The starting design was a 73-residue helical minibinder against an IraD/Gp25-like domain-containing protein from Oceanospirillum.

Target sequence: MKAGLLRRLNDDVLQGDIEALAALLALQLQDLLNVRAGSCLSNLELGLPAISPVQLQGDTVQSQRLAKVIQLQVSRFEPRLQQSEVVAEGDKQGVMLFTLKSFFEQRYERYQAKYQIRIDSDSRVAVLCTGLQSIGPAHR

Starting design: NELFENLTEEQLKAERIYFQILINEYFYLRIKKGEGLEEEIEIIREAIRVYKSGIAPTEKTIKKIEEKIKKLQ

Computed backbone of the complex, before any changes:
């Protein structure tokens, strides 16, 4: 009961598996970033603008602008992640790649997390945790 | 609620994701302040209902959670 209910509410009651927490955050980020801006009537600013990876291929200025939009979305709508920074990694074969670096706290411990954000040619977003490291006691 | 009548599939998904974001934020802030989760049984029941049924949350519920978050900030 606790794990199922609290997965929708927050990760603090997961059975202490920090890797599972990082994975749940990736899924939440994936959901967030797959919202098209304007589709949520309760908050029109939630989500990303319409993206055409083919039209953005090779356009480093627009890729960097999108990285900043992603960074703002994460900072505004995922408060469990602290000091989020997003960098465009370029594009390959119509797929855009970004790296998200951020910090989160669990059970008085602070962690640095890295996520790969992938936007495919169909404009679908996938988020995967690619790095997780404990960096000592949480700031109190 | 009339705001959420005739939502497209995309709009329905977006409202449910926003609701999940609000719930996650609210309970994160409560835990950070040392407050328990048991006092918010109504919010938990609504989250279960929305999660299981595929419906949009009500506008009243959204605004209630937004106000509670504001007070914790």
């Amino acid at each position: 009961m606790k794990a199922g209910l609290l997965r929708r509410l927050n990760d603090d009651v997961l059975q202490g598996d920090i890797e599972a927490l990082a994975a749940l955050l990736a899924l939440q980020l994936q959901d967030l970033l797959n919202v098209r801006a304007g589709s949520c009537l309760s908050n029109l600013e939630l989500g990303l603008p319409a993206i055409s990876p083919v039209q953005l291929q090779g356009d480093t200025v627009q890729s960097q602008r999108l990285a900043k939009v992603i960074q703002l979305q994460v900072s505004r709508f995922e408060p469990r992640l602290q000091q989020s920074e997003v960098v465009a990694e370029g594009d390959k074969q119509g797929v855009m790649l970004f790296t998200l670096k951020s910090f989160f706290e669990q059970r008085y411990e602070r962690y640095q997390a890295k996520y790969q954000i992938r936007i495919d040619s169909d404009s679908r977003v996938a988020v995967l945790c690619t790095g997780l490291q404990s960096i000592g006691p949480a700031h109190r | 609620n009339e705001l959420f009548e005739n939502l497209t599939e995309e709009q329905l998904k977006a409202e449910r994701i926003y609701f999940q974001i609000l719930i996650n934020e609210y309970f994160y802030l409560r835990i950070k302040k040392g407050e328990g989760l048991e006092e918010e049984i109504e919010i938990i029941r609504e989250a279960i209902r929305v999660y299981k049924s595929g419906i949009a949350p009500t506008e009243k519920t959204i605004k209630k959670i937004e106000e509670k978050i504001k007070k914790l900030q």

The binder lay with its first helix across the target. Near one end, its Ala14, Glu15 and Tyr18 met the target loop running from Ser39 to Leu46. In the middle, its Ile17 and Ile21 covered a largely hydrophobic patch, and farther along its Asn24, Glu25 and Tyr28 reached the target's Gln28, Pro79 and Arg80. All structures and outcomes here were predicted computationally, and none was tested in an experiment.

Round 1 made A14Q+E15D in the binder. Ala14 had rested on the target's Ser39 and Cys40, while Glu15 hydrogen-bonded to the Leu41 and Ser42 backbone and the Ser42 side chain. The predicted effect was strongly negative. No reliable pose emerged, perhaps because glutamine crowded the loop while the shorter aspartate struggled to reach it.

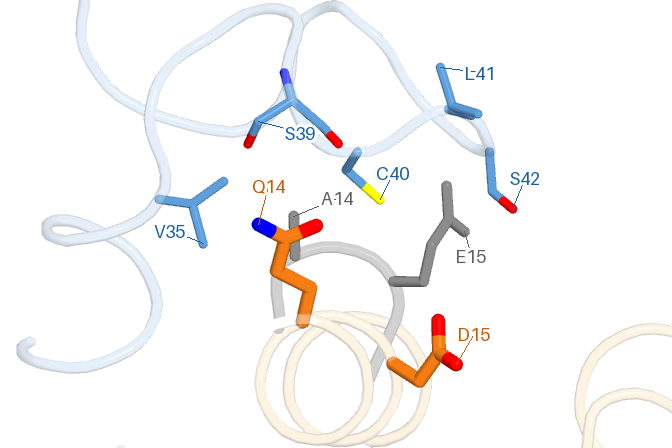
A14Q and E15D by target Ser39 to Ser42, with old side chains gray, new ones orange and target residues blue. Each close-up shows one of several predicted models, with close polar atoms joined by dashes; the text counts only contacts that most of the models share.

In round 2, L3W+F4N replaced residues that only grazed the target's Leu41 and Ser42. The pair was predicted to be harmless. Trp3 settled against Leu41 and Asn4 had no lasting contact, suggesting a tolerant N-terminus.

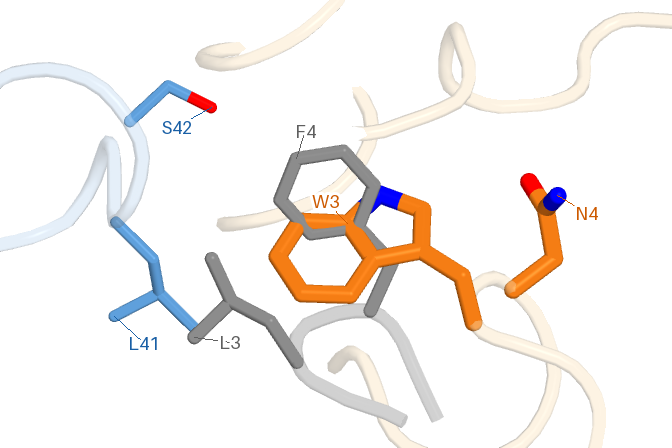
L3W and F4N near target Leu41 and Ser42, with the old binder overlaid on the new pose.

Round 3 tried F4Y+I21L. Phe4 had brushed the target's Ser42, and Ile21 had touched Leu32, Leu46 and Phe77. The prediction hardly moved. Tyr4 hydrogen-bonded to Ser42, while Leu21 met Gln28 and Leu46, so either aliphatic shape seemed acceptable there.

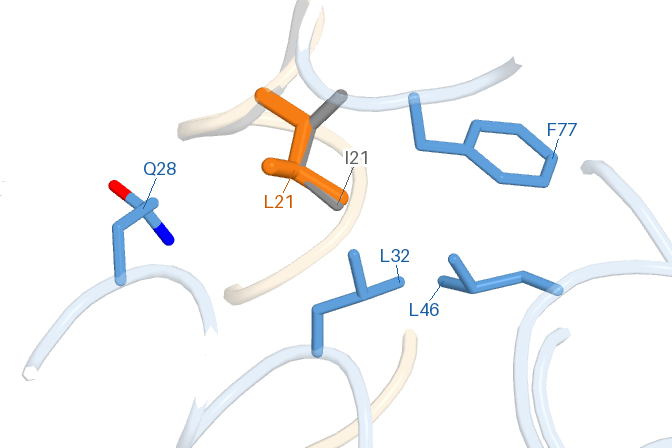
I21L among target Gln28, Leu32, Leu46 and Phe77.

Y18W+E25K followed in round 4. Tyr18 had nestled among the target's Cys40, Ser42, Asn43 and Leu46, and Glu25 lay on Pro79. This was a predicted loss. Trp18 traded Ser42 for Phe77, Lys25 stayed on Pro79, and binder Ile21 left Leu32. The larger ring may have fitted poorly, or lysine may have been unwelcome near the target's Arg80.

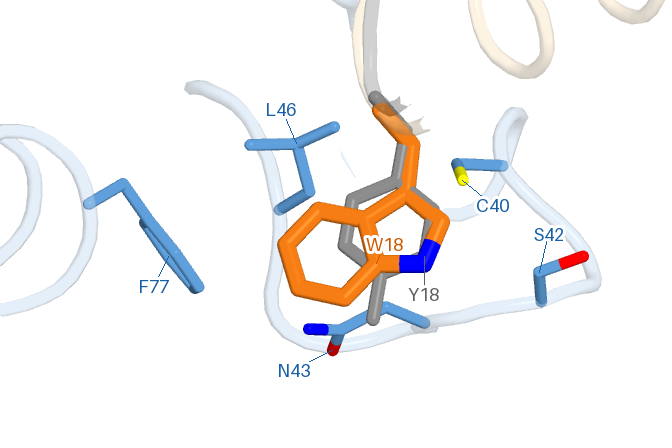
Y18W with target Cys40, Ser42, Asn43, Leu46 and Phe77.

Round 5, E10M+Q20N, changed residues that touched the target's Ser39 and skimmed Gln28, respectively. The predicted effect was neutral. Met10 added Arg36, Asn20 remained marginal, and binder Ile21 lost Leu46. The extra contact at the edge brought no evident benefit.

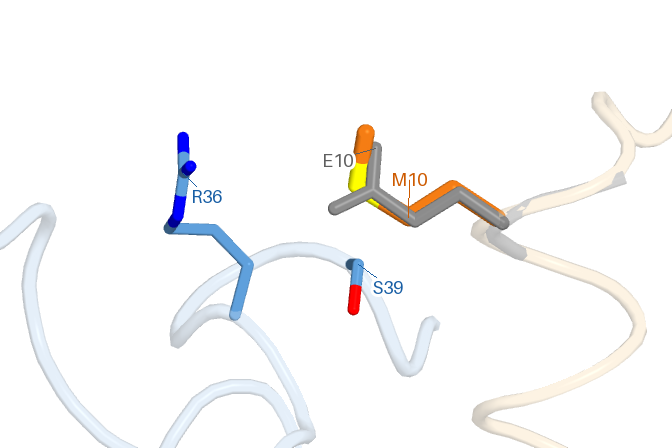
E10M beside target Arg36 and Ser39.

Round 6 introduced I17Y+N24L. Ile17 had covered the target's Asp31 and Val35, while Asn24 hydrogen-bonded to Gln28 and leaned on Arg80. A large loss was predicted. Tyr17 hydrogen-bonded to the Gln28 and Leu32 backbone, but Leu24 met Leu5 and Leu9 instead of the old partners, and binder Ile21 lost Leu32 and Leu46. Added bulk and the missing amide may both have unsettled the helix.

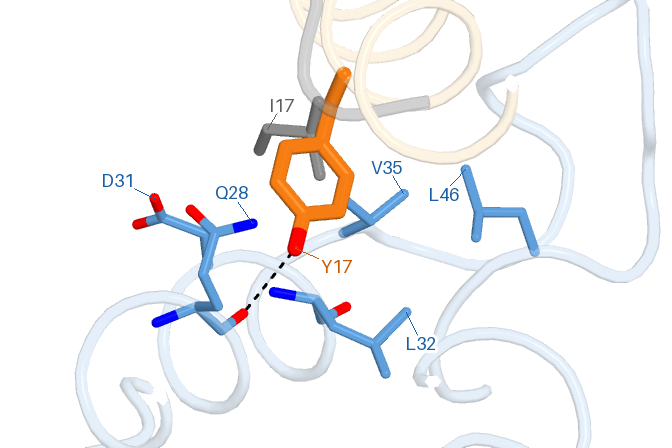
I17Y near target Gln28, Asp31, Leu32 and Val35.

In round 7, E25K+I62A altered the contact with the target's Pro79 and a third-helix residue that grazed Ser42. The pair was predicted to be very harmful. The binder shifted, Lys25 nearly left Pro79, Ala62 made no lasting contact, and binder Glu10 and Asn24 lost their partners. Lys25 had now appeared in two losses, although shrinking Ile62 might also have weakened the fold.

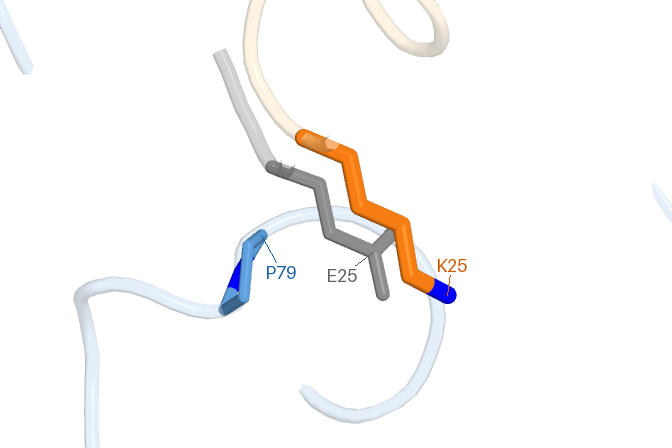
E25K next to target Pro79.

Round 8 tested Y28W+E66G. Tyr28 had lain on the target's Pro79 and Arg80, and Glu66 just reached Ser42. Neither gain nor loss was predicted. Trp28 kept both partners, as might be expected of another flat ring, and Gly66 had none. Binder Tyr18 gained a hydrogen bond to Asn43, and Ile62 closed on Ser42.

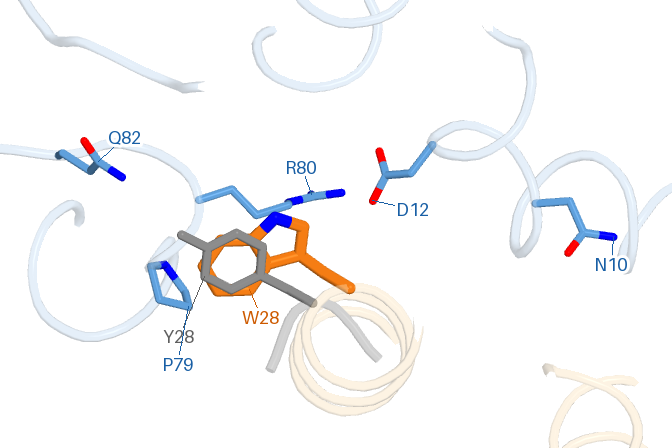
Y28W by target Pro79 and Arg80.

Round 9 brought Q11H+Y18V. Gln11 had touched the target's Ser39, and Tyr18 spanned the loop from Cys40 to Leu46. The predicted loss was severe, and the binder could not be placed reliably. Valine probably could not fill the ring's space, though His11 may have contributed.

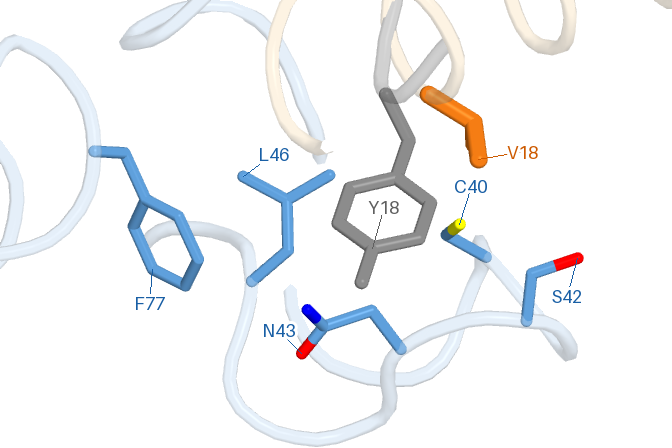
Y18V with target Cys40, Ser42, Asn43 and Leu46.

Round 10 combined Q20R+I48V. Gln20 had only skimmed the target's Gln28, and second-helix Ile48 had no regular partner. The predicted effect was positive, making this the best design so far, and both mutations were carried forward. Arg20 formed a salt bridge with the target's Asp31, while Val48 remained clear of the target. The charge pair was the likelier cause, apparently outweighing binder Ile21's loss of Leu32 and Leu46.

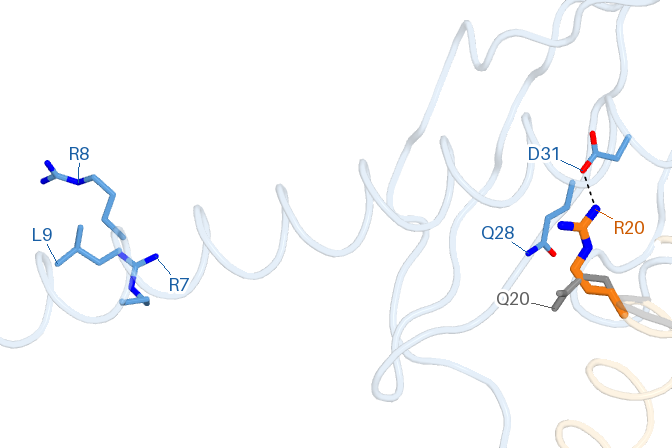
Q20R near target Gln28 and Asp31.

Round 11 added E10M+I62L to that design, where Glu10 touched the target's Ser39 and Ile62 now rested on Ser42. The pair was predicted to be harmful. Met10 again reached Arg36, while Leu62 drew back from Ser42. Since E10M had been tolerated earlier, suspicion fell more on Leu62.

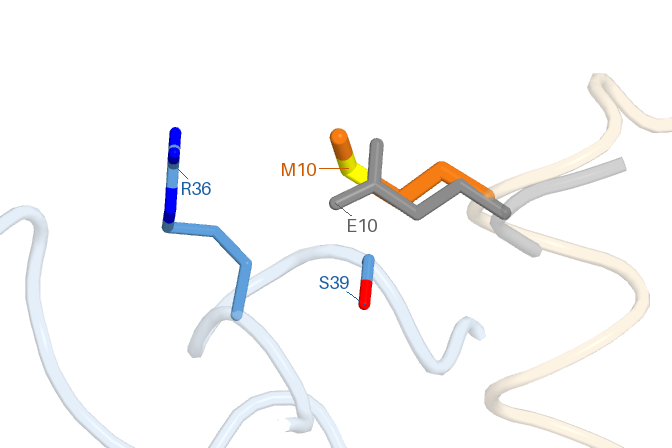
E10M with target Arg36 and Ser39.

In round 12, Q11Y+A14Y replaced two residues facing the target's Ser39, with Ala14 also on Cys40. The predicted effect was sharply negative. Tyr11 moved to Leu41 and Tyr14 added Val35, but the pose shifted, separating binder Glu10 from Ser39 and Glu15 from Cys40. The rings were probably too large for this close approach.

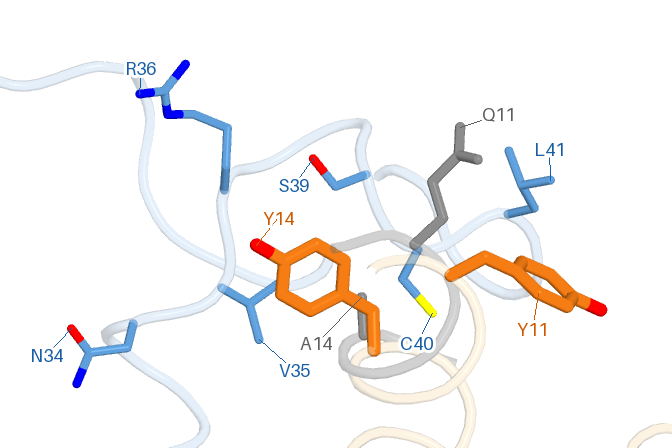
Q11Y and A14Y by target Val35, Ser39, Cys40 and Leu41.

Round 13 was I17M+R20K. Ile17 had touched the target's Asp31 and Val35, and Arg20 paired with Asp31. A loss was predicted. Met17 added Leu32, Lys20 kept the salt bridge and met Gln28, and binder Ile21 regained Leu46. These contacts did not explain the result.

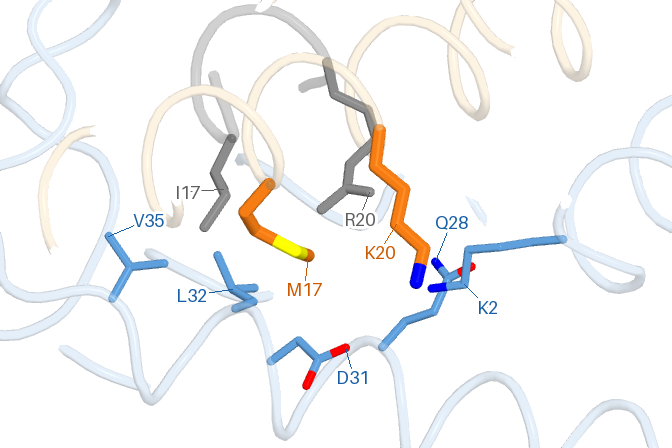
I17M and R20K around target Gln28, Asp31, Leu32 and Val35.

Round 14 applied A14V+Y18F to the alanine on the target's Ser39 and Cys40 and the tyrosine in the same loop. The predicted effect was negative. Phe18 kept all of tyrosine's partners, but Val14 and binder Glu10 both lost Ser39. Even valine may have been too bulky, although the missing hydroxyl could also have mattered.

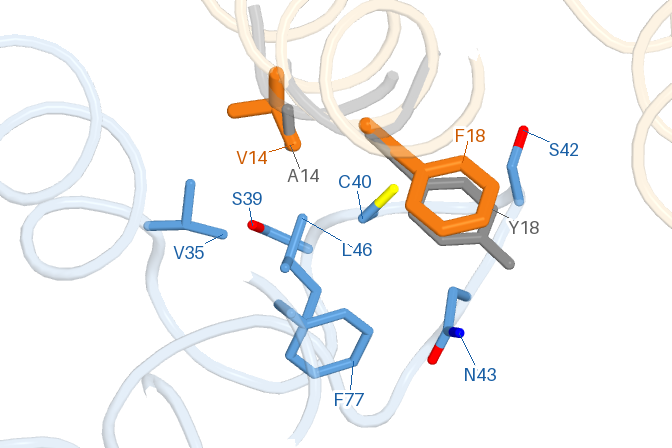
A14V and Y18F along target Ser39, Cys40, Ser42, Asn43 and Leu46.

With E15F+I17M, round 15 changed the glutamate bonded to the target's Leu41 and Ser42 and the isoleucine over Asp31 and Val35. The outcome was a heavy predicted loss. Phe15 lay against the loop without hydrogen bonds, and Met17 spread to Gln28 and Leu32. Binder Lys13 reached Asn34, but Glu10 left Ser39 and Asn24 lost its bond to Gln28. Depriving the loop backbone of a polar partner was probably costly.

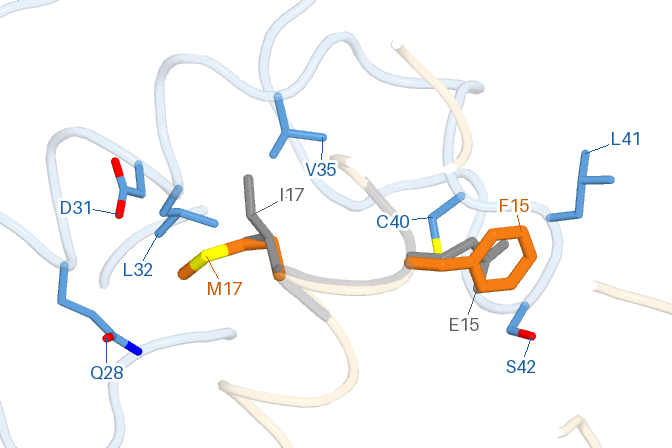
E15F and I17M near target Asp31, Val35, Leu41 and Ser42, with the old binder overlaid on the new pose.

Round 16 paired L3F+Y18N. Leu3 had brushed the target's Leu41, and Tyr18 touched Cys40, Ser42, Asn43 and Leu46. The mutations were predicted to be harmful. Phe3 had no lasting contact, while Asn18 hydrogen-bonded to Asn43 but lost Ser42. A new polar bond seemingly could not replace the ring's fit.

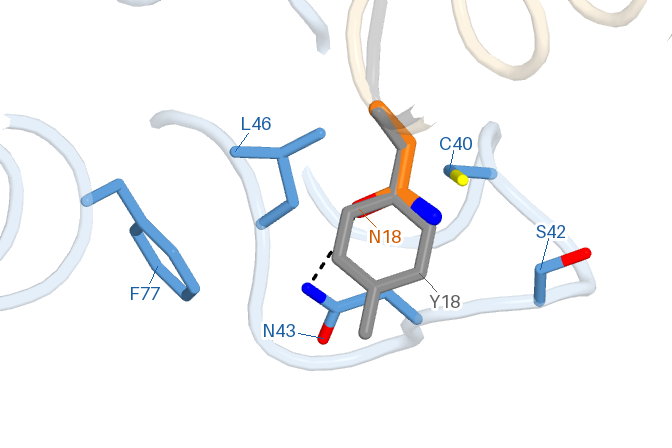
Y18N among target Cys40, Ser42, Asn43 and Leu46.

Round 17, L3F+E15D, revisited the light touch on the target's Leu41 and the glutamate's bonds to the loop. This gave a predicted loss. Phe3 again stood clear. Asp15 kept the backbone hydrogen bonds but lost the Ser42 side chain and the packing on Cys40 and Leu41, suggesting that length mattered as well as charge.

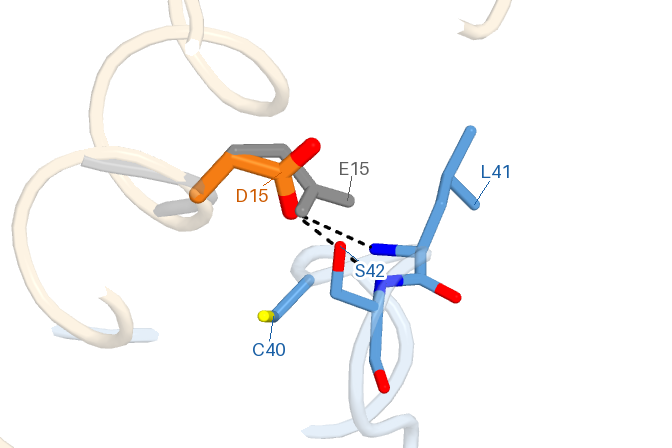
E15D by target Cys40, Leu41 and Ser42.

Round 18 made F27R+I41P, at a first-helix position and a binder loop position that both lacked regular target contacts. The pair was predicted to be helpful, and both mutations passed into the new best design so far. Arg27 formed a salt bridge with the target's Asp11. Pro41 made no contact, but binder Leu7, Val48 and Tyr51 now met the target's Leu41, Leu9 and Arg7, respectively. The charge pair, a stiffer binder loop, or both may have widened the interface.

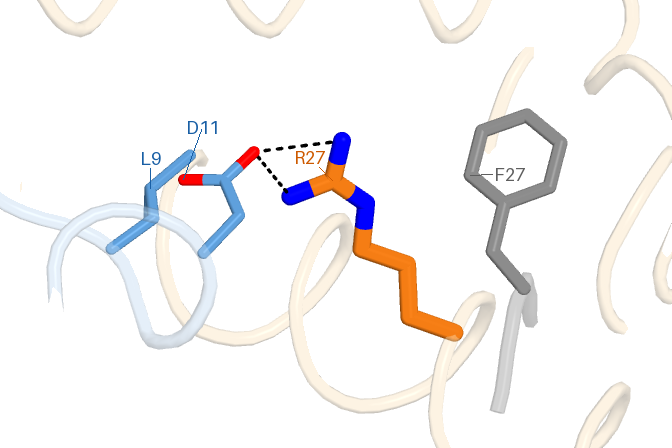
F27R near target Leu9 and Asp11.

Round 19 tried L3T+R27Y, with Leu3 by then resting on the target's Leu41 and Arg27 paired with Asp11. The predicted effect was negligible, and neither mutation was kept. Thr3 left the target and Tyr27 met Leu6 and Asn10. The pose shifted, exchanging the new contacts of binder Leu7, Val48 and Tyr51 for Phe4 on Leu41 and Ile44 on Leu6. Alternative packing apparently could stand in for the salt bridge.

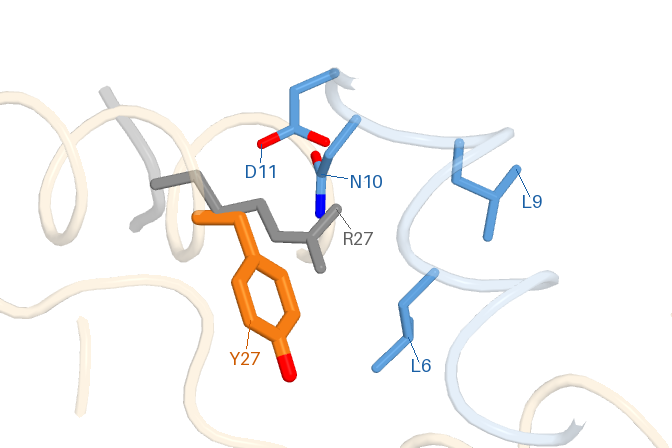
R27Y among target Leu6, Leu9, Asn10 and Asp11.

The best design overall came from round 18 and carried Q20R+F27R+I41P+I48V, a predicted gain over the start with a confidently modelled interface.

Final design: NELFENLTEEQLKAERIYFRILINEYRYLRIKKGEGLEEEPEIIREAVRVYKSGIAPTEKTIKKIEEKIKKLQ

Its second helix also engaged the target, with Val48 and Tyr51 on Leu9 and Lys52 forming salt bridges to Asp11 and Asp12. Binder Arg16 sat close to the target's Arg7, a possible repulsion that went untested.

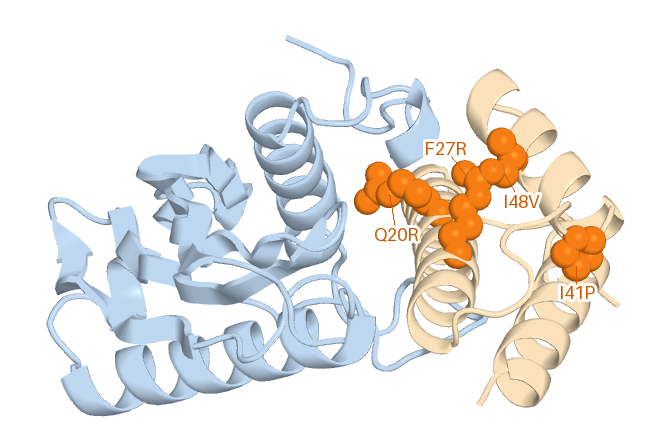
The final complex, with the target pale blue, the binder pale orange and side chains that differ from the start as orange spheres.

The predictions favored a close fit to the target's Ser39 to Leu46 loop: a small alanine at binder position 14, glutamate at 15 to hydrogen-bond with the backbone and Ser42, and tyrosine at 18. Along the rest of the helix, they favored isoleucine at 17 over Val35, an aliphatic residue at 21 near Leu46, asparagine at 24 for Gln28, and an aromatic ring at 28 on Pro79 and Arg80. Both gains placed arginine opposite a target aspartate, position 20 with Asp31 and position 27 with Asp11, although tyrosine served about equally at 27. Binder positions 3 and 4 appeared more forgiving.

The predictions argued against enlarging binder positions 14 or 17, shortening Glu15 or making it hydrophobic, replacing Gln11, Tyr18 or Ile62, and putting lysine at 25. Because mutations always came in pairs, these preferences remained inferences, but extra contacts generally did not pay when they disturbed the existing fit.